Client: The target is the transcription regulator PadR N-terminal domain-containing protein from Weissella: MYDLLILGMLMAHDYSGYKLAHVLGQTLIPRRKISNGVMYPLLDRLEKEGYIQANEREVNGRRSKVMHITDLGRQRFYDLMDEPIAQDAKRDDMYRFKFRGFGHIASDKQLAILDEYQQIMQNELDDSLRAIKKLSKESQCLPDERGYYEGSIHSIELDAKMHEAQLAWVAEMKEHIEDKLEEEKDDEA

The starting nanobody is: QVQLQESGGGLVQPGGSLRLSCAASGFRVKFWNMSWVRQAPGEGREWVSTIKSINGATYYADSVKGRFTIARDNVKNTLYLLMDSLKSDDTAVYYCARHMFVTLSGAYWGQGTQVTVSS

In silico complex, binder last:
Amino acid sequence: MYDLLILGMLMAHDYSGYKLAHVLGQTLIPRRKISNGVMYPLLDRLEKEGYIQANEREVNGRRSKVMHITDLGRQRFYDLMDEPIAQDAKRDDMYRFKFRGFGHIASDKQLAILDEYQQIMQNELDDSLRAIKKLSKESQCLPDERGYYEGSIHSIELDAKMHEAQLAWVAEMKEHIEDKLEEEKDDEA
Amino acid sequence: QVQLQESGGGLVQPGGSLRLSCAASGFRVKFWNMSWVRQAPGEGREWVSTIKSINGATYYADSVKGRFTIARDNVKNTLYLLMDSLKSDDTAVYYCARHMFVTLSGAYWGQGTQVTVSS
């Protein structure tokens, strides 16, 4: 799960295990601190698999350990960016990891990932809207249970509003990506 | 900047047809939900039809279903409303809108084009 974020960060720069853990914890939903008991076995496995290399770096007479991505690790990052995301409890984190990695992949791949995310957010929005209609209709037939139906509808309305915001964000990202592609064509002409 | 300009309105007899156009600039119609909304004199705005960015799914108000068709041309960056079997009740100013929210909150609107159905 976390391999994609760690390798994606290291595509740009070498980082300490502390910095990697901090960024990982700030990317997760919900945000949380990543313990050494999670982070160090992860880094050890990535090193044993040949994806990263621990180097010592000296600054002002202090030695610190930084992680460096290998050529094999770069290839693993590209493979993870291309893999379909499993539709499980970790799905939304995995999309956030891919979004952070966009700067390292081609625009057509960025658009493909956004298309996948859009379809999922739209399907869940549509499901929420259908559920609200169904509960509203059932509430009319069971007035003694009105409090239950109102609570359920309000909860689902929150989910719907969140998905609408995500869909708007996707549209804005696609506009940005296409604008950059058109600028490249105009510059080449 | 986002701009929408409707055209194609006019006077038509009952049972007639019109095609409305909405030329878009400053954004790509394929990435957004696009809608037609109409306003008859002295009345509030009435939603007519929506085409969604994803898969181009289309939706219609009951009052126009089977008579109106929403479409978009992603190459020309233009939204259309094909109106058949027009009735006097269809007389209104027709607006196109770019949006993402169901309530049309924060939508961008065109200037509108007048459709008049009269014998």
């Amino acid at each position: 799960m976390y391999d994609l974020l760690i390798l994606g960060m290291l595509m740009a720069h070498d980082y300490s295990g502390y910095k990697l853990a901090h960024v990982l914890g700030q990317t997760l939903i919900p945000r949380r601190k990543i313990s050494n008991g999670v982070m160090y076995p992860l880094l050890d496995r990535l090193e044993k698999e040949g994806y990263i290399q621990a180097n010592e770096r000296e600054v002002n007479g202090r030695r610190s350990k930084v992680m460096h991505i290998t050529d094999l690790g770069r290839q693993r990052f590209y493979d993870l960016m291309d893999e379909p995301i499993a539709q499980d409890a970790k799905r939304d984190d995995m999309y956030r990891f891919k979004f952070r990695g966009f700067g390292h992949i081609a625009s057509d791949k960025q658009l493909a990932i956004l298309d996948e995310y859009q379809q999922i957010m739209q399907n869940e929005l549509d499901d929420s809207l259908r559920a609200i209609k169904k509960l509203s209709k059932e509430s009319q037939c069971l007035p003694d249970e009105r409090g239950y139906y109102e609570g359920s509808i309000h909860s689902i309305e929150l989910d719907a509003k969140m998905h609408e915001a995500q869909l708007a964000w996707v549209a804005e990202m696609k506009e940005h990506i296409e604008d950059k592609l058109e600028e490249e064509k105009d510059d080449e002409a | 900047q986002v701009q929408l300009q409707e055209s194609g309105g006019g006077l038509v007899q009952p049972g007639g047809s019109l095609r409305l156009s909405c030329a878009a600039s400053g954004f790509r119609v394929k990435f957004w939900n696009m809608s037609w909304v109409r306003q008859a004199p002295g009345e509030g705005r009435e939603w007519v039809s929506t085409i969604k960015s994803i898969n181009g799914a289309t939706y219609y108000a009951d009052s126009v279903k089977g008579r109106f068709t929403i479409a978009r041309d992603n190459v020309k960056n233009t939204l259309y409303l094909l109106m058949d079997s027009l009735k006097s009740d269809d007389t209104a100013v027709y607006y196109c809108a770019r949006h993402m929210f169901v309530t049309l909150s924060g939508a961008y609107w065109g200037q509108g084009t007048q459709v008049t159905v009269s014998s």

Consultant: Nothing here is measured; all structures and effects on binding are computed predictions.

Client: Numbering each chain sequentially, what does I to T at binder position 54 do?

Consultant: Predicted affinity falls. In CDR2, I54 rests against the target's Q118, Q119 and Q122. The mutant has no reliable pose, so why threonine fares worse is unclear.

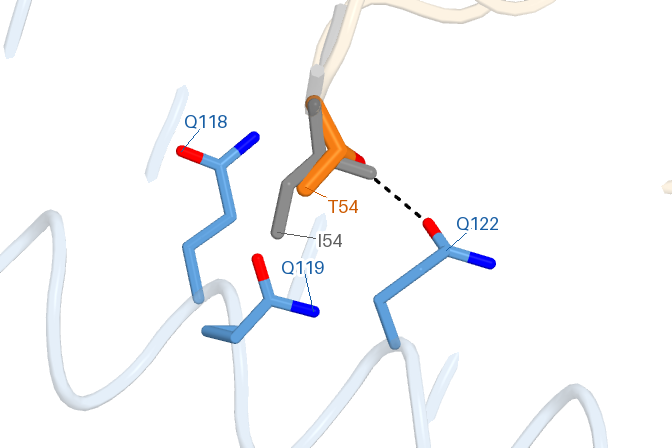
I to T at position 54, with the old side chain gray, the new one orange, and target Q118, Q119 and Q122 blue. Throughout, dashed lines are the polar contacts of just the one model drawn; only those that persist from model to model count as bonds in the text.

Client: What about F to N at position 27 with I to S at position 54?

Consultant: Predicted binding is reduced. F27, in CDR1, grazes target E175, while I54 meets the glutamines. The mutant cannot be placed with confidence, and neither change can be blamed alone.

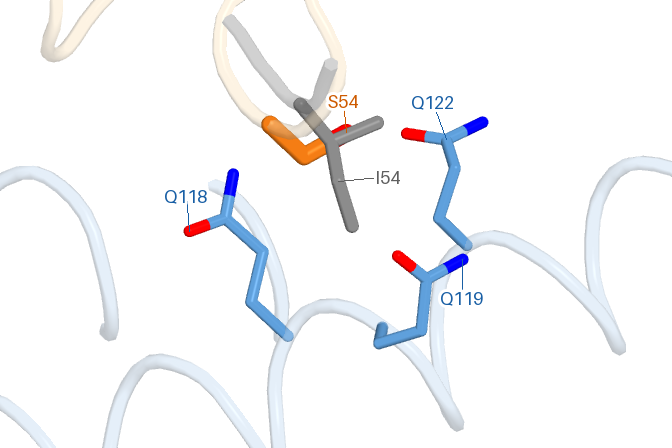
I to S at position 54, overlaid on the earlier pose beside target Q118, Q119 and Q122.

Client: And K to N at position 30?

Consultant: That is a predicted loss. K30 only brushes target E178, and the asparagine's placement is uncertain. Losing a positive charge near an acidic surface may be the cost.

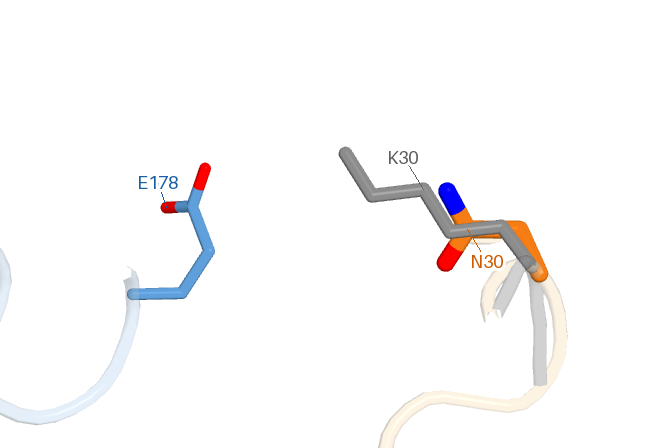
K to N at position 30, near target E178.

Client: How about W to Y at position 32 plus V to Y at position 102?

Consultant: Predicted affinity is lower. W32 lies against target A171 and E172 and hydrogen-bonds to E175; in CDR3, the V102 backbone bonds to target E164. No dependable pose emerges, and this pair cannot separate the two effects.

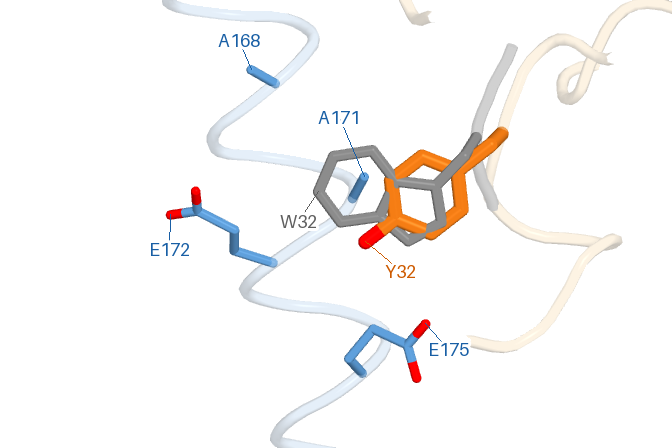
W to Y at position 32, with target A168, A171, E172 and E175.

Client: What does N to T at position 55 give?

Consultant: A predicted loss. N55, in CDR2, has no consistent contact with the target, and the mutant's pose is unresolved, so contacts do not explain it.

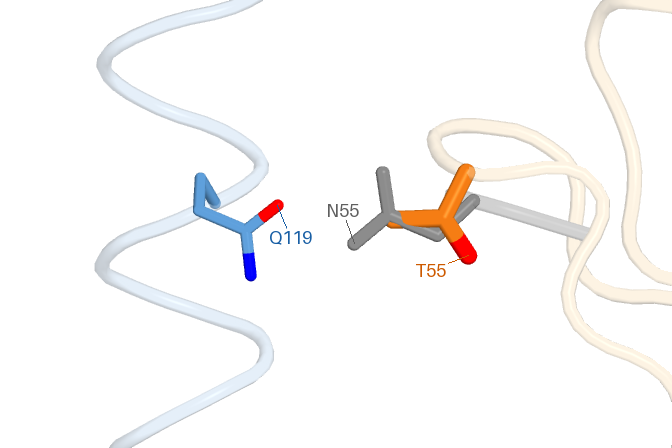
N to T at position 55, near target Q119.

Client: And W to Y at position 32 alone?

Consultant: Predicted affinity falls, so the start remains the working design. The mutant's placement is uncertain, but tyrosine's smaller ring may be unable to cover target A171 and E172 while also bonding to E175, as tryptophan does.

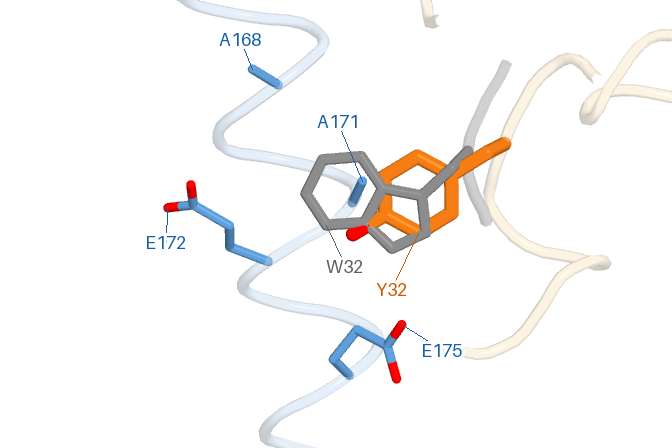
W to Y at position 32, beside target A168, A171, E172 and E175.

Client: What about K to N at position 52 with V to H at position 102?

Consultant: Predicted binding is improved, and this becomes the working design. K52's salt bridge to target D126 gives way to a faint contact between N52 and target Q122. H102 keeps the backbone bond to target E164, adds another hydrogen bond to it and reaches target L129. Binder R28 also gains a bond to the backbone of target E175. Histidine's polar ring plausibly suits a spot with both a leucine and a carboxylate, though neither change can take sole credit.

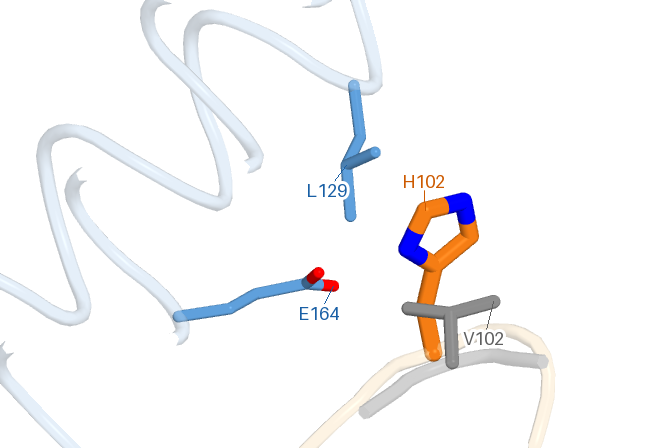
V to H at position 102, with target L129 and E164.

Client: How does K to Y at position 30 fare?

Consultant: Predicted affinity is much lower. Lysine's light contact with target E178 hardly accounts for so much, and the mutant has no trustworthy pose. Both replacements here remove a positive charge, suggesting that longer-range attraction matters.

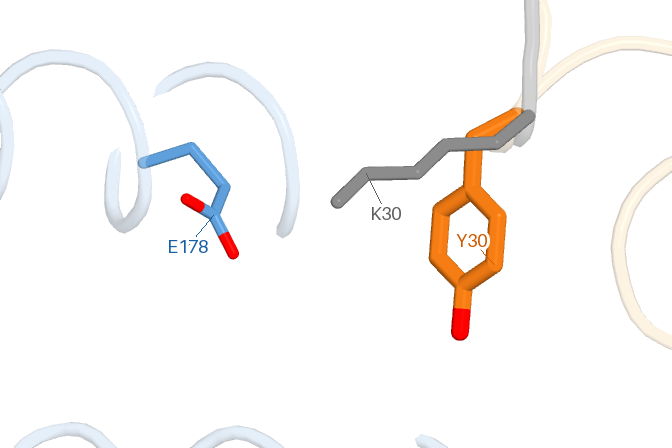
K to Y at position 30, overlaid on the earlier pose near target E178.

Client: And R to D at position 28?

Consultant: A large predicted loss. R28, in CDR1, forms salt bridges with target E175, D179 and E182, hydrogen-bonds to E175 and leans on E178. Aspartate cannot be confidently placed, but this acidic patch would probably repel it.

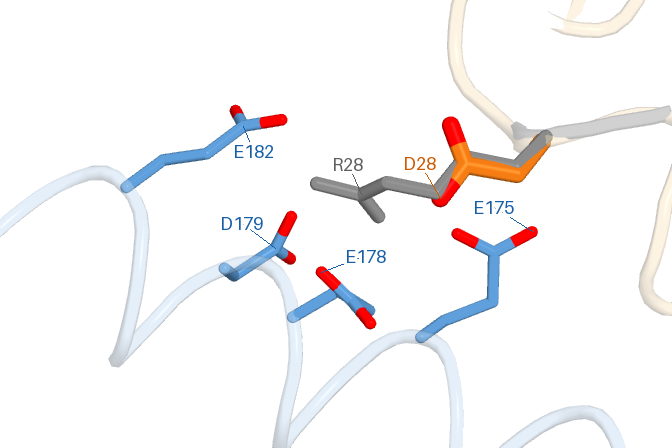
R to D at position 28, overlaid on the earlier pose with target E175, E178, D179 and E182.

Client: What happens with F to Y at position 31?

Consultant: Predicted binding is reduced. F31 nestles against target A171, K174, E175 and E178. The mutant's pose is uncertain; the added hydroxyl may disturb the ring's fit along that helix.

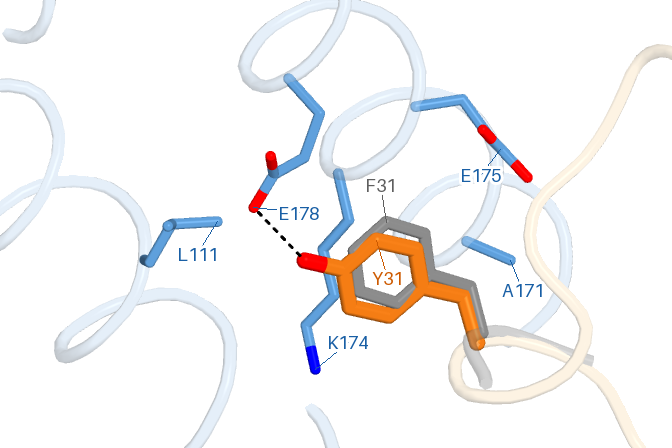
F to Y at position 31, with target L111, A171, K174, E175 and E178.

Client: And F to S at position 101?

Consultant: Predicted affinity rises sharply, and the working design takes this change. In CDR3, F101 presses against target E164, whereas S101 hydrogen-bonds to it. A small hydroxyl likely suits that carboxylate much better than a bulky nonpolar ring.

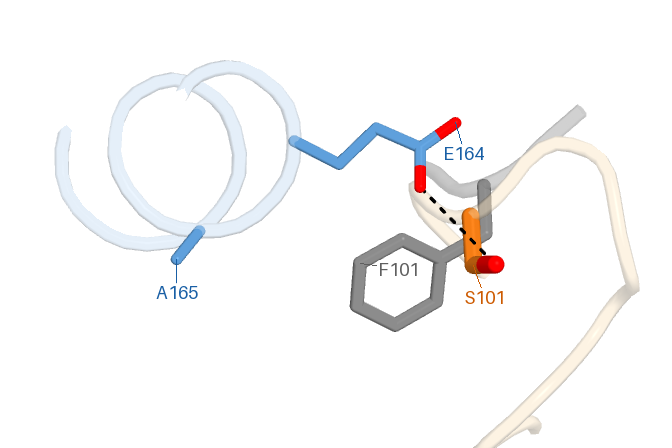
F to S at position 101, beside target E164 and A165.

Client: What about S to I at position 101?

Consultant: Predicted affinity falls steeply. Isoleucine touches target E164 without the hydrogen bond, and binder W32 loses contact with target A168. Like phenylalanine, it offers no side-chain donor, which supports the idea that E164 prefers a polar partner.

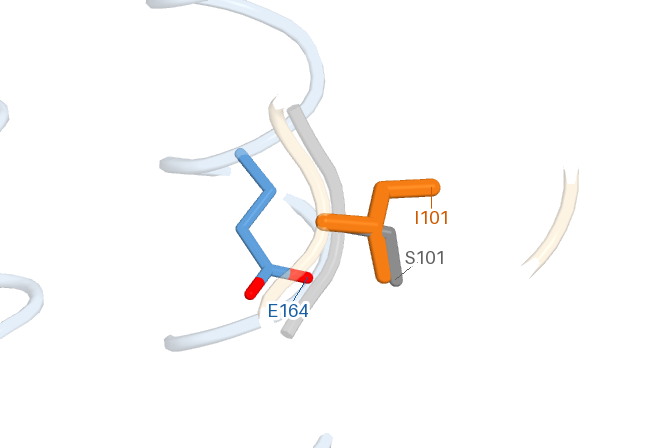
S to I at position 101, beside target E164.

Client: How about F to Y at position 31 with S to L at position 53?

Consultant: Together they give a predicted loss. Y31 gains a hydrogen bond to target E178 but loses phenylalanine's contact with A171. Position 53 only skims target Q118 with either side chain. Tyrosine is unfavorable alone in an earlier mutant, so it probably contributes; leucine's share is unknown.

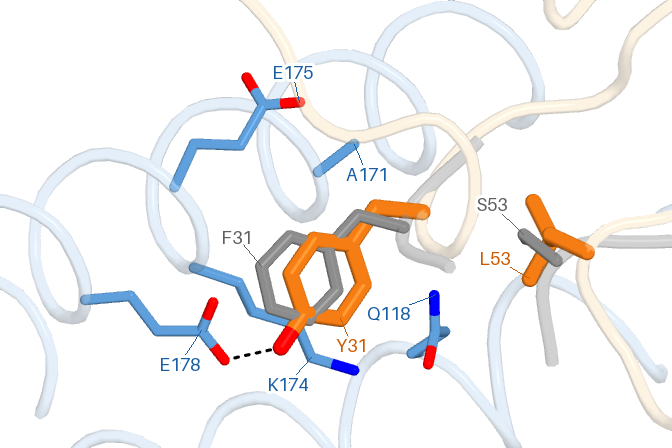
F to Y at position 31 and S to L at position 53, with target Q118, A171, K174, E175 and E178.

Client: What does F to R at position 27 do?

Consultant: Predicted binding is greatly reduced. F27's marginal contact with target E175 does not explain this, and the mutant lacks a reliable pose. The ring may support CDR1's shape, which would also fit the loss in the mutant containing N27.

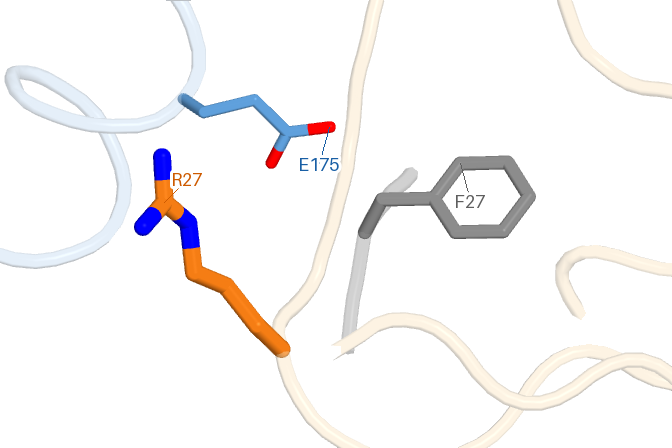
F to R at position 27, overlaid on the earlier pose near target E175.

Client: And I to S at position 54 alone?

Consultant: A predicted gain, carried into the working design. Serine keeps isoleucine's contacts with target Q118 and Q122 and hydrogen-bonds to both, while binder N52 gains a bond to Q122. A small hydroxyl seems to suit these amides. The earlier loss with serine may reflect N27 or the different background; threonine's may reflect its branching or that same background.

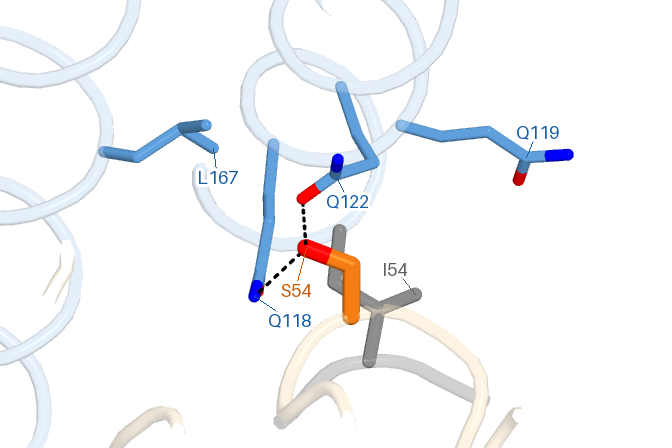
I to S at position 54, with target Q118, Q119, Q122 and L167.

Client: What about S to P at position 54?

Consultant: Predicted affinity is lower, so serine stays. Proline touches only target Q118, and both serine's hydrogen bonds and binder N52's bond to Q122 disappear. Proline has no donor, and its rigid ring may also reshape the loop.

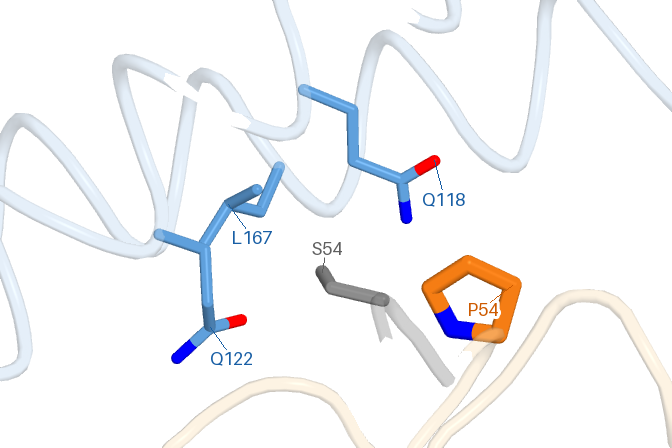
S to P at position 54, with target Q118, Q122 and L167.

Client: Which design ranks highest overall?

Consultant: The one combining K to N at position 52, I to S at position 54, F to S at position 101 and V to H at position 102. Its predicted affinity is much higher than the start's, and its interface is modelled with moderate confidence. Its sequence is: QVQLQESGGGLVQPGGSLRLSCAASGFRVKFWNMSWVRQAPGEGREWVSTINSSNGATYYADSVKGRFTIARDNVKNTLYLLMDSLKSDDTAVYYCARHMSHTLSGAYWGQGTQVTVSS

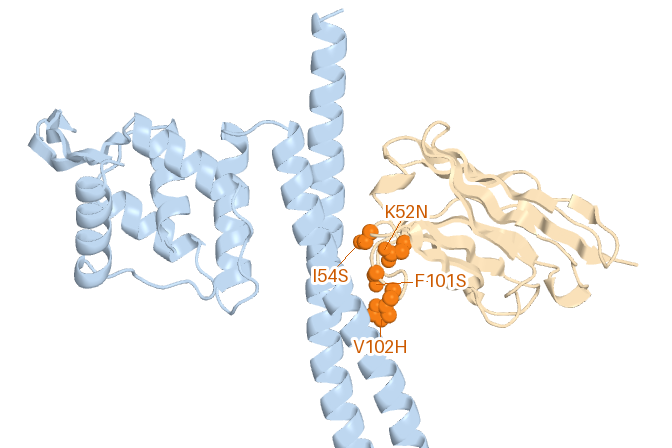
The whole final complex, with the target pale blue, the binder pale orange and side chains differing from the start as orange spheres.

Client: What does this target want from a binder?

Consultant: The predictions favor matching a largely acidic, helical surface with positive charge and hydrogen bonds. In CDR1, that means arginine at 28 for target E175, D179 and E182, lysine at 30, and the rings of F31 and W32 around target A171, with F27 retained. In CDR2, they favor small polar residues, N52 facing target Q122 and S54 bridging Q118 and Q122. In CDR3, S101 and H102 bond to target E164, while the unvaried M100 supplies nonpolar contact with target L167 and A168. The benefit of N52 and H102 is seen only as a pair.

They disfavor an acid at 28, losing the charge at 30, tyrosine at 31 or 32, arginine at 27, threonine at 54 or 55, proline at 54, and bulky nonpolar side chains at 101.